Scientist: The target is the divalent-cation tolerance protein CutA from Actinomycetota: MTDPICEVIITGPDPDWLASFTHALVNDRLAACGHNIAPIRSIYRWAGVVHDACEARVALHTRSSCVAAIVERANREHPYEVPCVIATPIVEANPAYEAWILEETAG

The starting nanobody, numbered sequentially along its chain, is: EVQLVESGGGLVQPGGSLRLSCAASGFNFLFYYMYWVRQAPGKGLEWVSEISEIGTTKKYADSVEGRFTISRDNAKNTLYLQMNSLRPEDTAVYYCAKGGSPRSKKKEPFDSRGQGTLVTVSS

Predicted structure:
Amino acid sequence: MTDPICEVIITGPDPDWLASFTHALVNDRLAACGHNIAPIRSIYRWAGVVHDACEARVALHTRSSCVAAIVERANREHPYEVPCVIATPIVEANPAYEAWILEETAG
Amino acid sequence: EVQLVESGGGLVQPGGSLRLSCAASGFNFLFYYMYWVRQAPGKGLEWVSEISEIGTTKKYADSVEGRFTISRDNAKNTLYLQMNSLRPEDTAVYYCAKGGSPRSKKKEPFDSRGQGTLVTVSS
């Protein structure tokens, strides 16, 4: 029965955009929740240049079977050419919390 | 709605200095690259300078490098351009503009700019 659960990290250029994207994912049951934080200081290389920028970041909790749909949505809707969408397995969790994640992402 | 209000222009002699300001509201100023662009009489828009969100990356057009300094005060939502050693060819209406991340799919429309402030450099 148990679909594995995971944490999905997404970054974005603006906290309001990322919060709206998170709202859409939760409304569509692609994530149970998303913990949004900003600002984050982002240091990265792009097109041969090292950048030092401000971004927003969300940690989503969802089932692993939702990750492909989240990636597809980000590739379609995210303003970046190569959006950060990464999933890390949750190896242990409060059982009631895990059950809640699975319930809110049943679709 | 995005609002950008430029100020600080005026008439100066060659070799003089001016400091332009741009007051920003209606968006999360900290999260956007900001730009100065200018339009000389009878010419198109010319990119002058850009500054990253936290101010650590600054770039200038070759024509102004070494004479102009871009800066920002994120606590006051204000962008600045210090213009030194001004020349007659710097005469233009100067606009501040809001941009996006270098990683954006959509490369750089200045999707908002103010009404501009006139800088006239003549003897």
């Amino acid at each position: 029965m148990t679909d594995p659960i995971c944490e999905v990290i997404i970054t974005g250029p603006d906290p309001d955009w990322l919060a709206s994207f998170t709202h859409a994912l939760v409304n569509d049951r692609l994530a149970a929740c998303g913990h949004n934080i900003a600002p984050i200081r982002s240091i990265y290389r792009w097109a041969g240049v090292v950048h030092d920028a401000c971004e927003a970041r969300v940690a989503l909790h969802t089932r692993s079977s939702c990750v492909a749909a989240i990636v597809e949505r980000a590739n379609r809707e995210h303003p970046y050419e190569v959006p950060c969408v990464i999933a890390t397995p949750i190896v242990e969790a409060n059982p009631a919390y895990e059950a809640w994640i699975l319930e809110e992402t049943a679709g | 709605e995005v609002q950008l209000v430029e100020s600080g222009g005026g008439l100066v002699q060659p070799g003089g200095s001016l400091r332009l300001s741009c007051a920003a509201s209606g968006f999360n100023f900290l999260f956007y690259y900001m730009y100065w662009v200018r339009q000389a009489p009878g010419k198109g828009l010319e990119w002058v300078s850009e500054i990253s969100e936290i101010g650590t990356t600054k770039k200038y057009a070759d024509s102004v490098e070494g004479r102009f300094t871009i800066s920002r005060d994120n606590a006051k939502n204000t962008l600045y351009l210090q213009m030194n050693s001004l020349r007659p060819e710097d005469t233009a209406v100067y606009y501040c503009a809001k941009g996006g991340s270098p990683r954006s799919k959509k490369k750089e429309p200045f999707d908002s700019r103010g009404q501009g402030t006139l800088v006239t450099v003549s003897s």

Colleague: All structures and binding effects here are computed predictions, not measurements.

Scientist: Is F31Y expected to enhance or reduce affinity?

Colleague: It is expected to do neither, so the starting sequence remains the working design. The binder's Phe31, in CDR1, lies against target Pro15, Ala38, Pro39, Cys54 and Glu55. Tyrosine keeps all but Ala38, while binder Leu30 loses touch with target Pro39. The shared aromatic ring probably does most of the work.

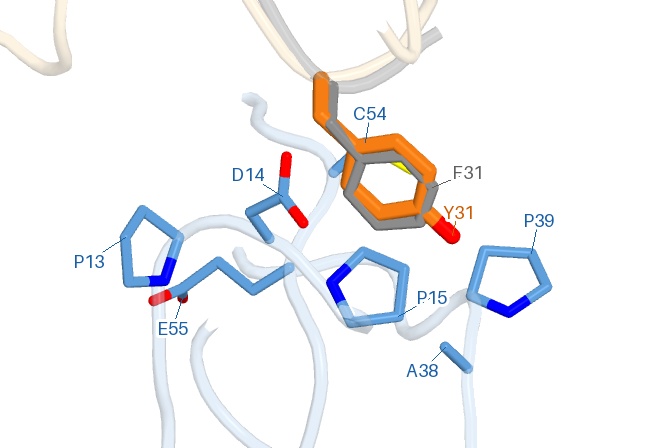
F31Y near target Pro15, Pro39, Cys54 and Glu55, with the old side chain gray, the new one orange and target residues blue. Each close-up shows one of several predicted models, with close polar atoms joined by dashes; some don't hold up in repeat predictions, and the text doesn't count them.

Scientist: Would Y33F help or hurt the interaction with the target?

Colleague: It is predicted to help, and it enters the working design. Tyr33 in the binder's CDR1 only grazes target His51, and phenylalanine, which lacks the hydroxyl, makes no lasting contact. The contacts don't explain the gain.

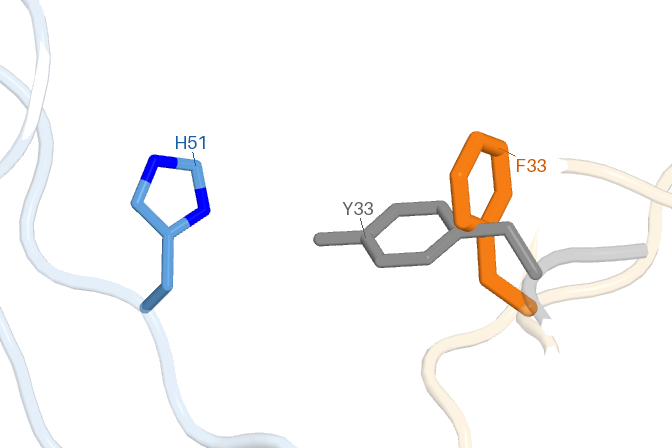
Y33F beside target His51.

Scientist: Is the combination of Y32M, R103S and K105Q an upgrade?

Colleague: No, it is a large predicted downgrade and is dropped. Binder Tyr32 in CDR1 hydrogen-bonds to target Asp14. In CDR3, Arg103 forms a salt bridge with target Glu55 and rests against Tyr44, Trp46 and Tyr80, while binder Lys105 hydrogen-bonds to the target backbone at Asn75 and His78. The variant cannot be placed reliably on the target. Losing those positive charges is a plausible cause, but the mutations' effects can't be separated.

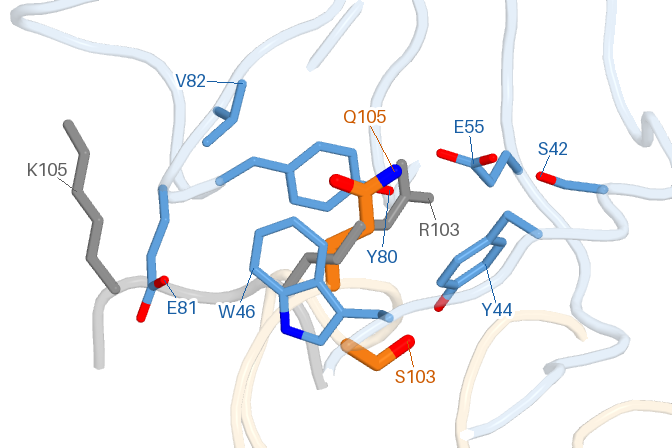
K105Q and R103S overlaid on the earlier design's pose, near target Tyr44, Trp46, Glu55 and Tyr80.

Scientist: With L30F, would the binder hold the target more firmly?

Colleague: No, less firmly by prediction, so leucine stays. Binder Leu30 in CDR1 touches target Pro39 and Cys54, and phenylalanine reaches only the same residues. The larger, more rigid ring may fit this spot less comfortably.

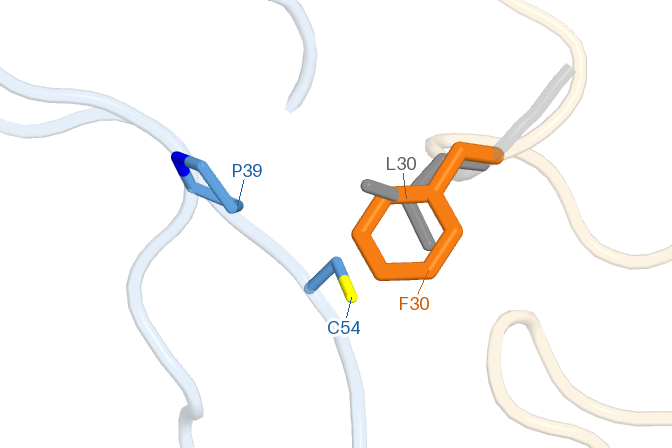
L30F beside target Pro39 and Cys54.

Scientist: Are E53D, I54F and R103S together expected to raise or lower affinity?

Colleague: They are expected to lower it sharply, and the variant is set aside. In the binder's CDR2, Glu53 lies against target Ala53 and Cys54, and Ile54 against target Arg41. With the mutations, no dependable binding arrangement emerges. R103S is again a suspect, since serine has neither arginine's reach nor its charge, but the CDR2 mutations can't be judged individually from this.

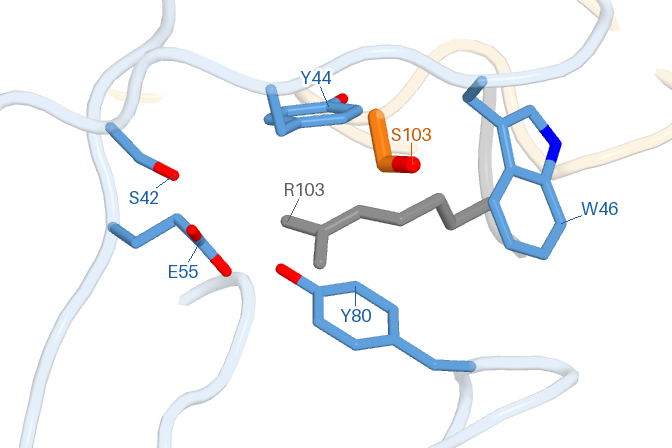
R103S overlaid on the earlier design's pose, near target Tyr44, Trp46, Glu55 and Tyr80.

Scientist: Would S101I help or hurt?

Colleague: Neither, really, in the prediction, so it isn't adopted. Binder Ser101 in CDR3 just brushes target Tyr44 and Tyr80, whereas isoleucine settles against Pro13, Pro79 and Tyr80. However, binder Pro102 loses its backbone hydrogen bond to target Trp46 and its contact with His51, and binder Lys105 loses its packing against target Pro79. The gains and losses may cancel.

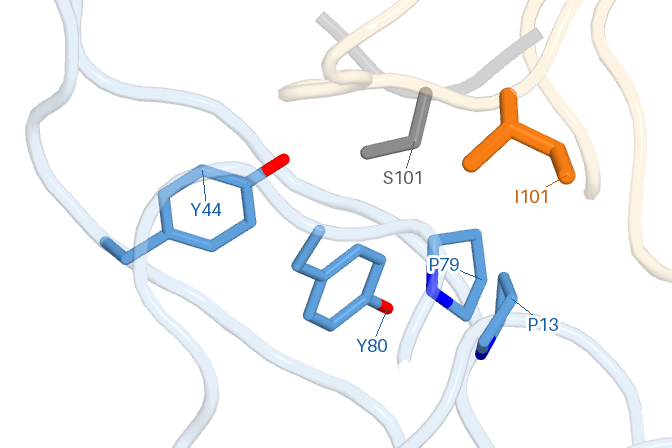
S101I among target Pro13, Tyr44, Pro79 and Tyr80.

Scientist: Is a variant with Y32H, S101N and K105V an upgrade?

Colleague: No, it is computed to be a severe downgrade, with no trustworthy placement, and is discarded. It replaces the binder tyrosine that bonds to target Asp14 and alters the lightly engaged Ser101. Valine also cannot reproduce the hydrogen bonds from binder Lys105's side chain to the target backbone. Any of these could contribute.

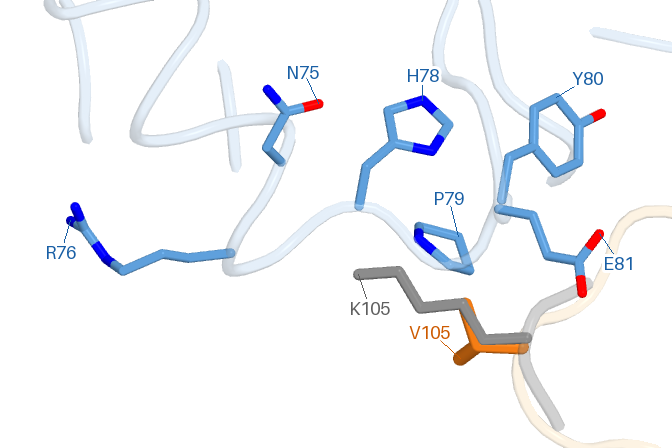
K105V near target Asn75, His78, Pro79, Tyr80 and Glu81.

Scientist: Would E53M, S101E and K105F give a firmer hold?

Colleague: No, the predicted hold is far weaker, so the working design stands. Binder Glu53, next to target Ala53 and Cys54, loses its charge, while CDR3 gains an acid and trades Lys105's amine for a ring. A more negative CDR3 may sit poorly near target Glu55 and Glu81, though the modelled complex is too uncertain to show new contacts.

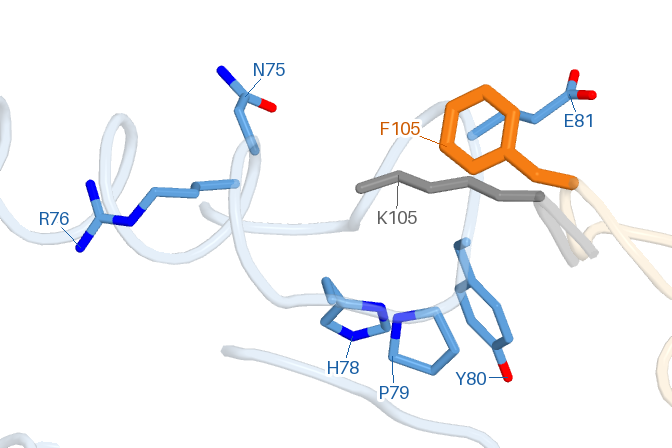
K105F near target Asn75, His78, Pro79, Tyr80 and Glu81.

Scientist: Is S101F expected to be affinity-enhancing or affinity-reducing?

Colleague: It is expected to be neither, and serine stays. Phenylalanine replaces the binder serine's glancing contacts with packing against target Pro13, Pro79 and Tyr80. Unlike isoleucine, it costs no neighboring contacts, which suggests that covering this patch is worth little in itself.

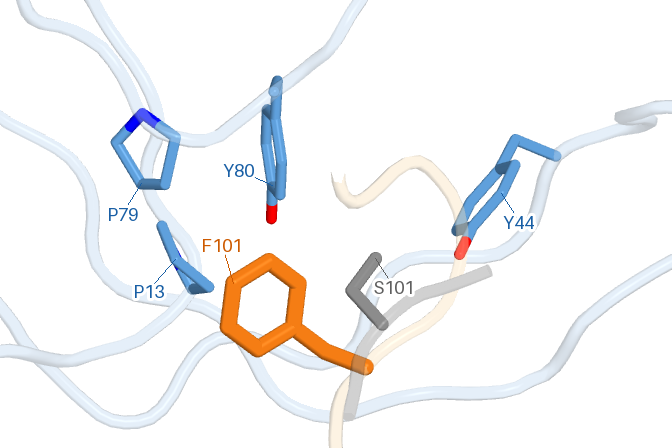
S101F among target Pro13, Tyr44, Pro79 and Tyr80.

Scientist: Would K105H help or hurt the interaction?

Colleague: It is predicted to hurt, so lysine is kept. Histidine preserves this binder position's backbone hydrogen bond with target Pro79 and still lies along Pro79, Tyr80 and Glu81. It loses the bonds to the target backbone at Asn75 and His78 and bonds to Tyr80's backbone instead, while binder Arg103 gains a hydrogen bond to target Tyr44. These apparently don't compensate. Lysine's long, charged side chain probably suits the backbone carbonyls near the end of the target helix better.

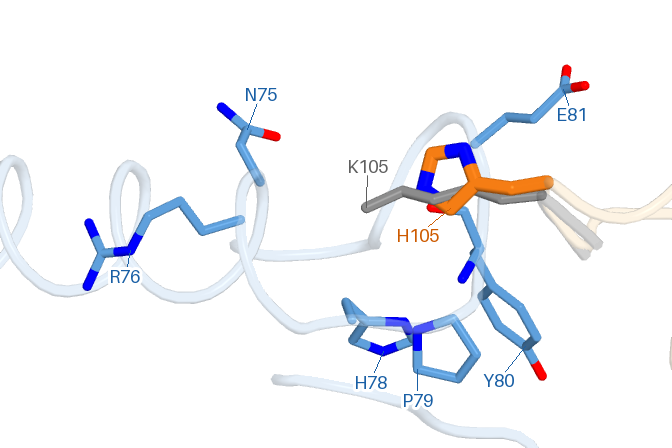
K105H near target Asn75, His78, Pro79, Tyr80 and Glu81.

Scientist: Is S101M an upgrade?

Colleague: No, it is a predicted downgrade and is left out. Where binder Ser101 skims target Tyr44 and Tyr80, methionine engages only Pro13. It may pay for ordering a flexible chain without the support that isoleucine and phenylalanine get from target Pro79 and Tyr80.

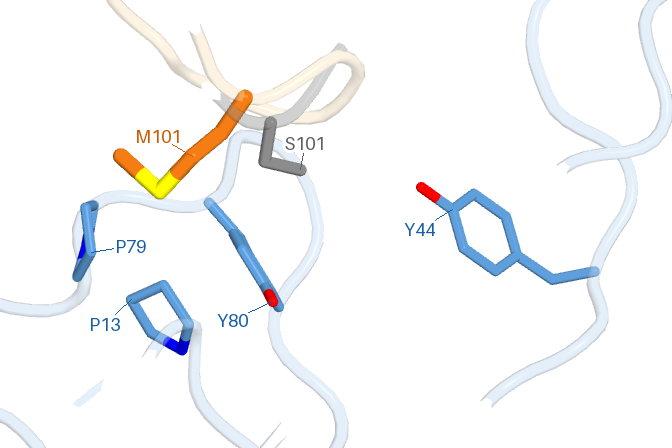
S101M among target Pro13, Tyr44, Pro79 and Tyr80.

Scientist: With I54F alone, would the binder hold on more firmly?

Colleague: Yes, more firmly as modelled, and it joins Y33F in the working design. Binder Ile54 leans on target Arg41, and phenylalanine keeps that contact while extending to Ala53 and Cys54. The broad ring probably covers these target strands more fully. This also suggests that I54F is not the problem in its earlier combination with E53D and R103S.

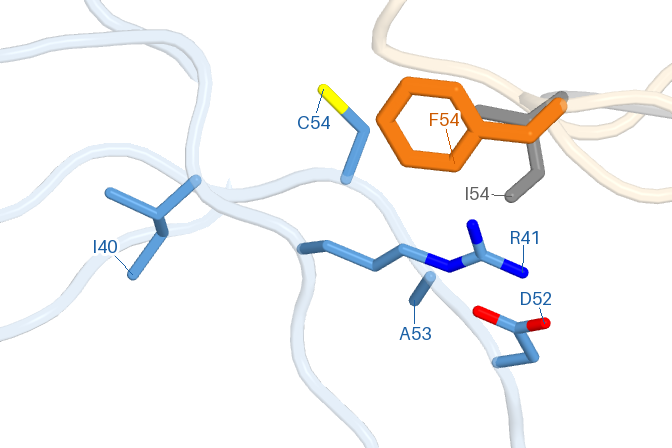
I54F beside target Arg41, Asp52, Ala53 and Cys54.

Scientist: Is R103I expected to enhance or reduce affinity?

Colleague: It is expected to reduce it greatly, so arginine remains. Binder Arg103 lies against target Tyr44, Trp46 and Tyr80, pairs with Glu55, hydrogen-bonds to Tyr80 and bonds backbone to backbone with Glu81. With isoleucine, no credible bound arrangement is found. This mutation isolates the position and implies that hydrophobic bulk is not enough. Arginine's flat, charged tip can suit both aromatic rings and a carboxylate.

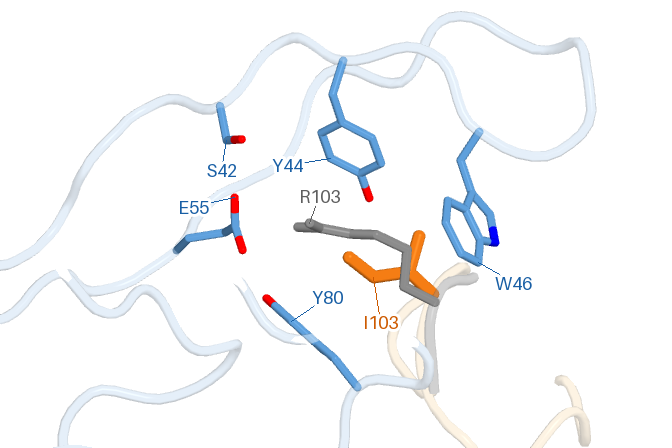
R103I near target Tyr44, Trp46, Glu55 and Tyr80.

Scientist: Would F31Y, F33E and G100L together help or hurt?

Colleague: They help, according to the prediction, and all three enter the working design. Binder Tyr31 touches target Pro15, Ala38, Pro39, Cys54 and Glu55, just as phenylalanine does. Binder positions 33 in CDR1 and 100 in CDR3 have no persistent target contact before or after, so the contacts leave the gain unexplained. An effect on loop shape is possible. F31Y alone is about neutral in the starting design, but no single mutation can be credited here.

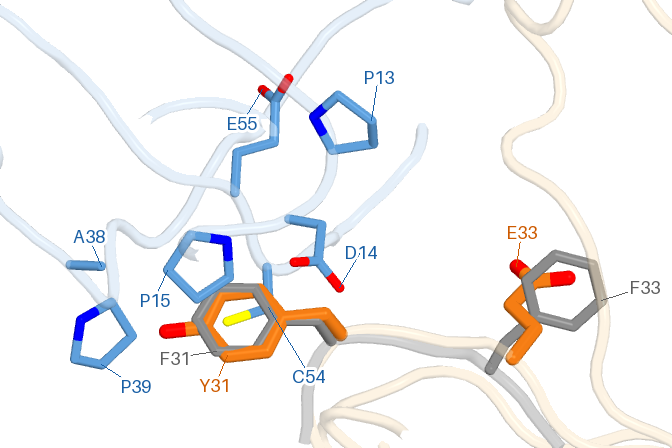
F31Y and F33E, shown with target Pro15, Ala38, Pro39, Cys54 and Glu55.

Scientist: Is P102N an upgrade?

Colleague: No, it is more of a predicted sidegrade, so proline stays. At this binder CDR3 position, asparagine retains the backbone hydrogen bond to target Trp46 and the packing against His51, and adds a hydrogen bond to His51. That bond may only repay the cost of shedding water or losing proline's rigidity.

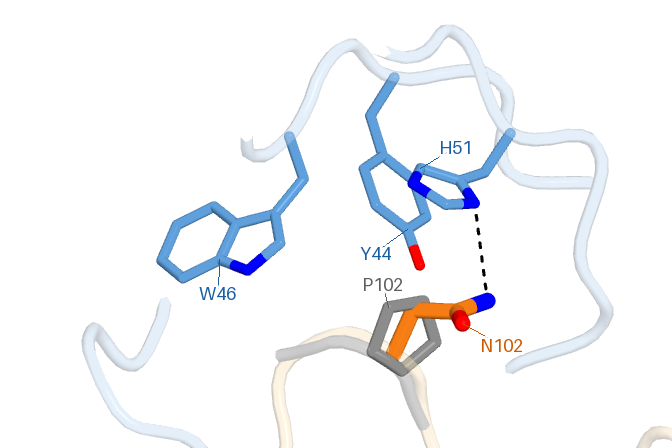
P102N beside target Tyr44, Trp46 and His51.

Scientist: Would the binder grip more firmly with N28S, Y31R and S104T?

Colleague: No, far less firmly in the prediction, and the variant is dropped. Binder Asn28 in CDR1 hydrogen-bonds to target Asp14 and Asp16 and touches Pro15, while binder Ser104 in CDR3 only skims target Pro79, Tyr80 and Glu81. The variant's position on the target is unresolved. Replacing binder Tyr31's ring with a charged chain against the target's prolines seems costly, but that change isn't isolated.

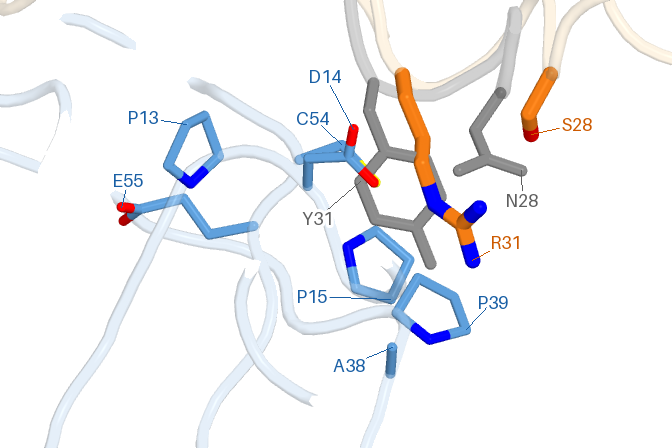
Y31R and N28S near target Asp14, Pro15, Pro39 and Cys54.

Scientist: Are L30S, Y31N and P102E expected to strengthen or weaken binding?

Colleague: They are expected to weaken it greatly, leaving no convincing complex, and none is kept. Binder Leu30 and Tyr31 both cover target Pro39 and Cys54, and small polar residues probably serve that nonpolar patch poorly. Glutamate in place of binder Pro102, beside target Trp46 and His51, may add to the damage.

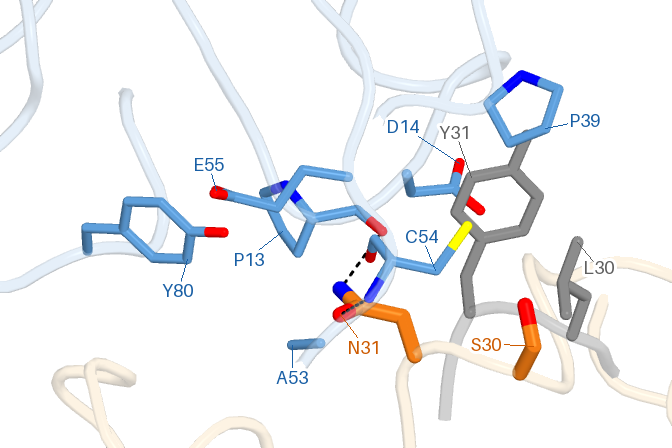
Y31N and L30S near target Pro39, Ala53, Cys54 and Glu55.

Scientist: Would Y31F, F54G and T56G help or hurt?

Colleague: They are predicted to hurt badly, so the working design is unchanged. Binder Phe31 keeps tyrosine's contacts. The CDR2 glycines, however, give up Phe54's packing against target Arg41, Ala53 and Cys54 and Thr56's hydrogen bond to target Asp52. Binder Lys105 also loses contact with target Glu81. The stripped, more flexible CDR2 is the likely cause, though the two glycines can't be judged separately.

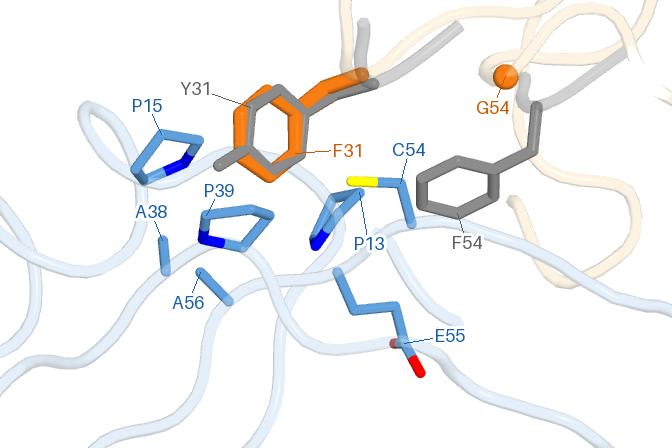
Y31F and F54G, shown with target Pro15, Ala38, Pro39, Cys54 and Glu55.

Scientist: Is N28R an upgrade?

Colleague: No, it is computed to be a sidegrade, and asparagine stays. Binder Arg28 trades the hydrogen bonds to target Asp14 and Asp16 for a salt bridge and packing with Asp16, while still touching Pro15. Binder Tyr31 also picks up target Asp14. The two ways of meeting this acidic patch seem roughly equivalent.

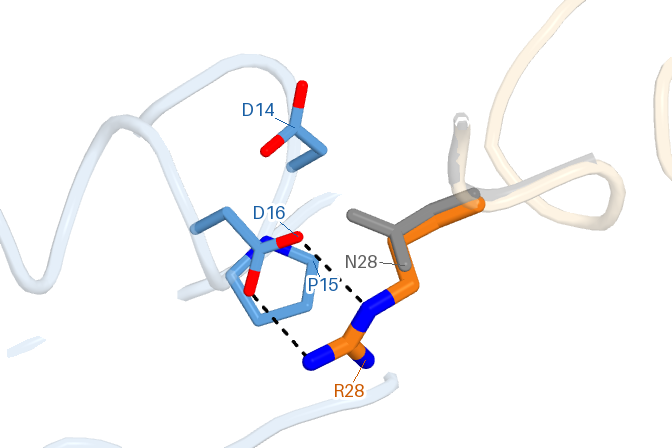
N28R beside target Asp14, Pro15 and Asp16.

Scientist: Which design comes out best overall?

Colleague: The one carrying F31Y, Y33E (by way of Y33F), I54F and G100L, which is predicted to bind far better than the start, with a confidently modelled interface. Its sequence is: EVQLVESGGGLVQPGGSLRLSCAASGFNFLYYEMYWVRQAPGKGLEWVSEISEFGTTKKYADSVEGRFTISRDNAKNTLYLQMNSLRPEDTAVYYCAKGLSPRSKKKEPFDSRGQGTLVTVSS

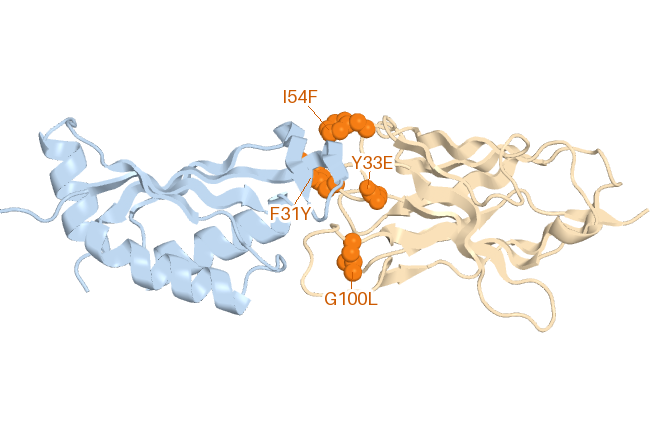
The final complex, with the target pale blue, the binder pale orange and side chains that differ from the start as orange spheres.

Scientist: What does this target want from a binder?

Colleague: In CDR3, the predictions favor long, positive side chains: Arg103 against the target's Tyr44, Trp46, Tyr80 and Glu55, and Lys105 reaching the target backbone at Asn75 and His78. Binder Lys107 also pairs with target Glu81, though its importance is untested.

In CDR1, they favor an aromatic ring at 31 and leucine at 30 over target Pro39 and Cys54, with hydrogen-bond donors at 28 and 32 facing the target's acidic patch at Asp14 and Asp16. In CDR2, they favor phenylalanine at 54 across target Arg41, Ala53 and Cys54, perhaps supported by binder Thr56's bond to target Asp52. Positions without steady contacts, such as binder residue 33, can matter too.

The predictions argue against replacing binder Arg103 or Lys105, putting phenylalanine at 30 or methionine at 101, and combinations that remove the rings at 31 or 54. Extra contacts at binder positions 101 and 102 bring no predicted gain, so touching more of the target is not enough by itself.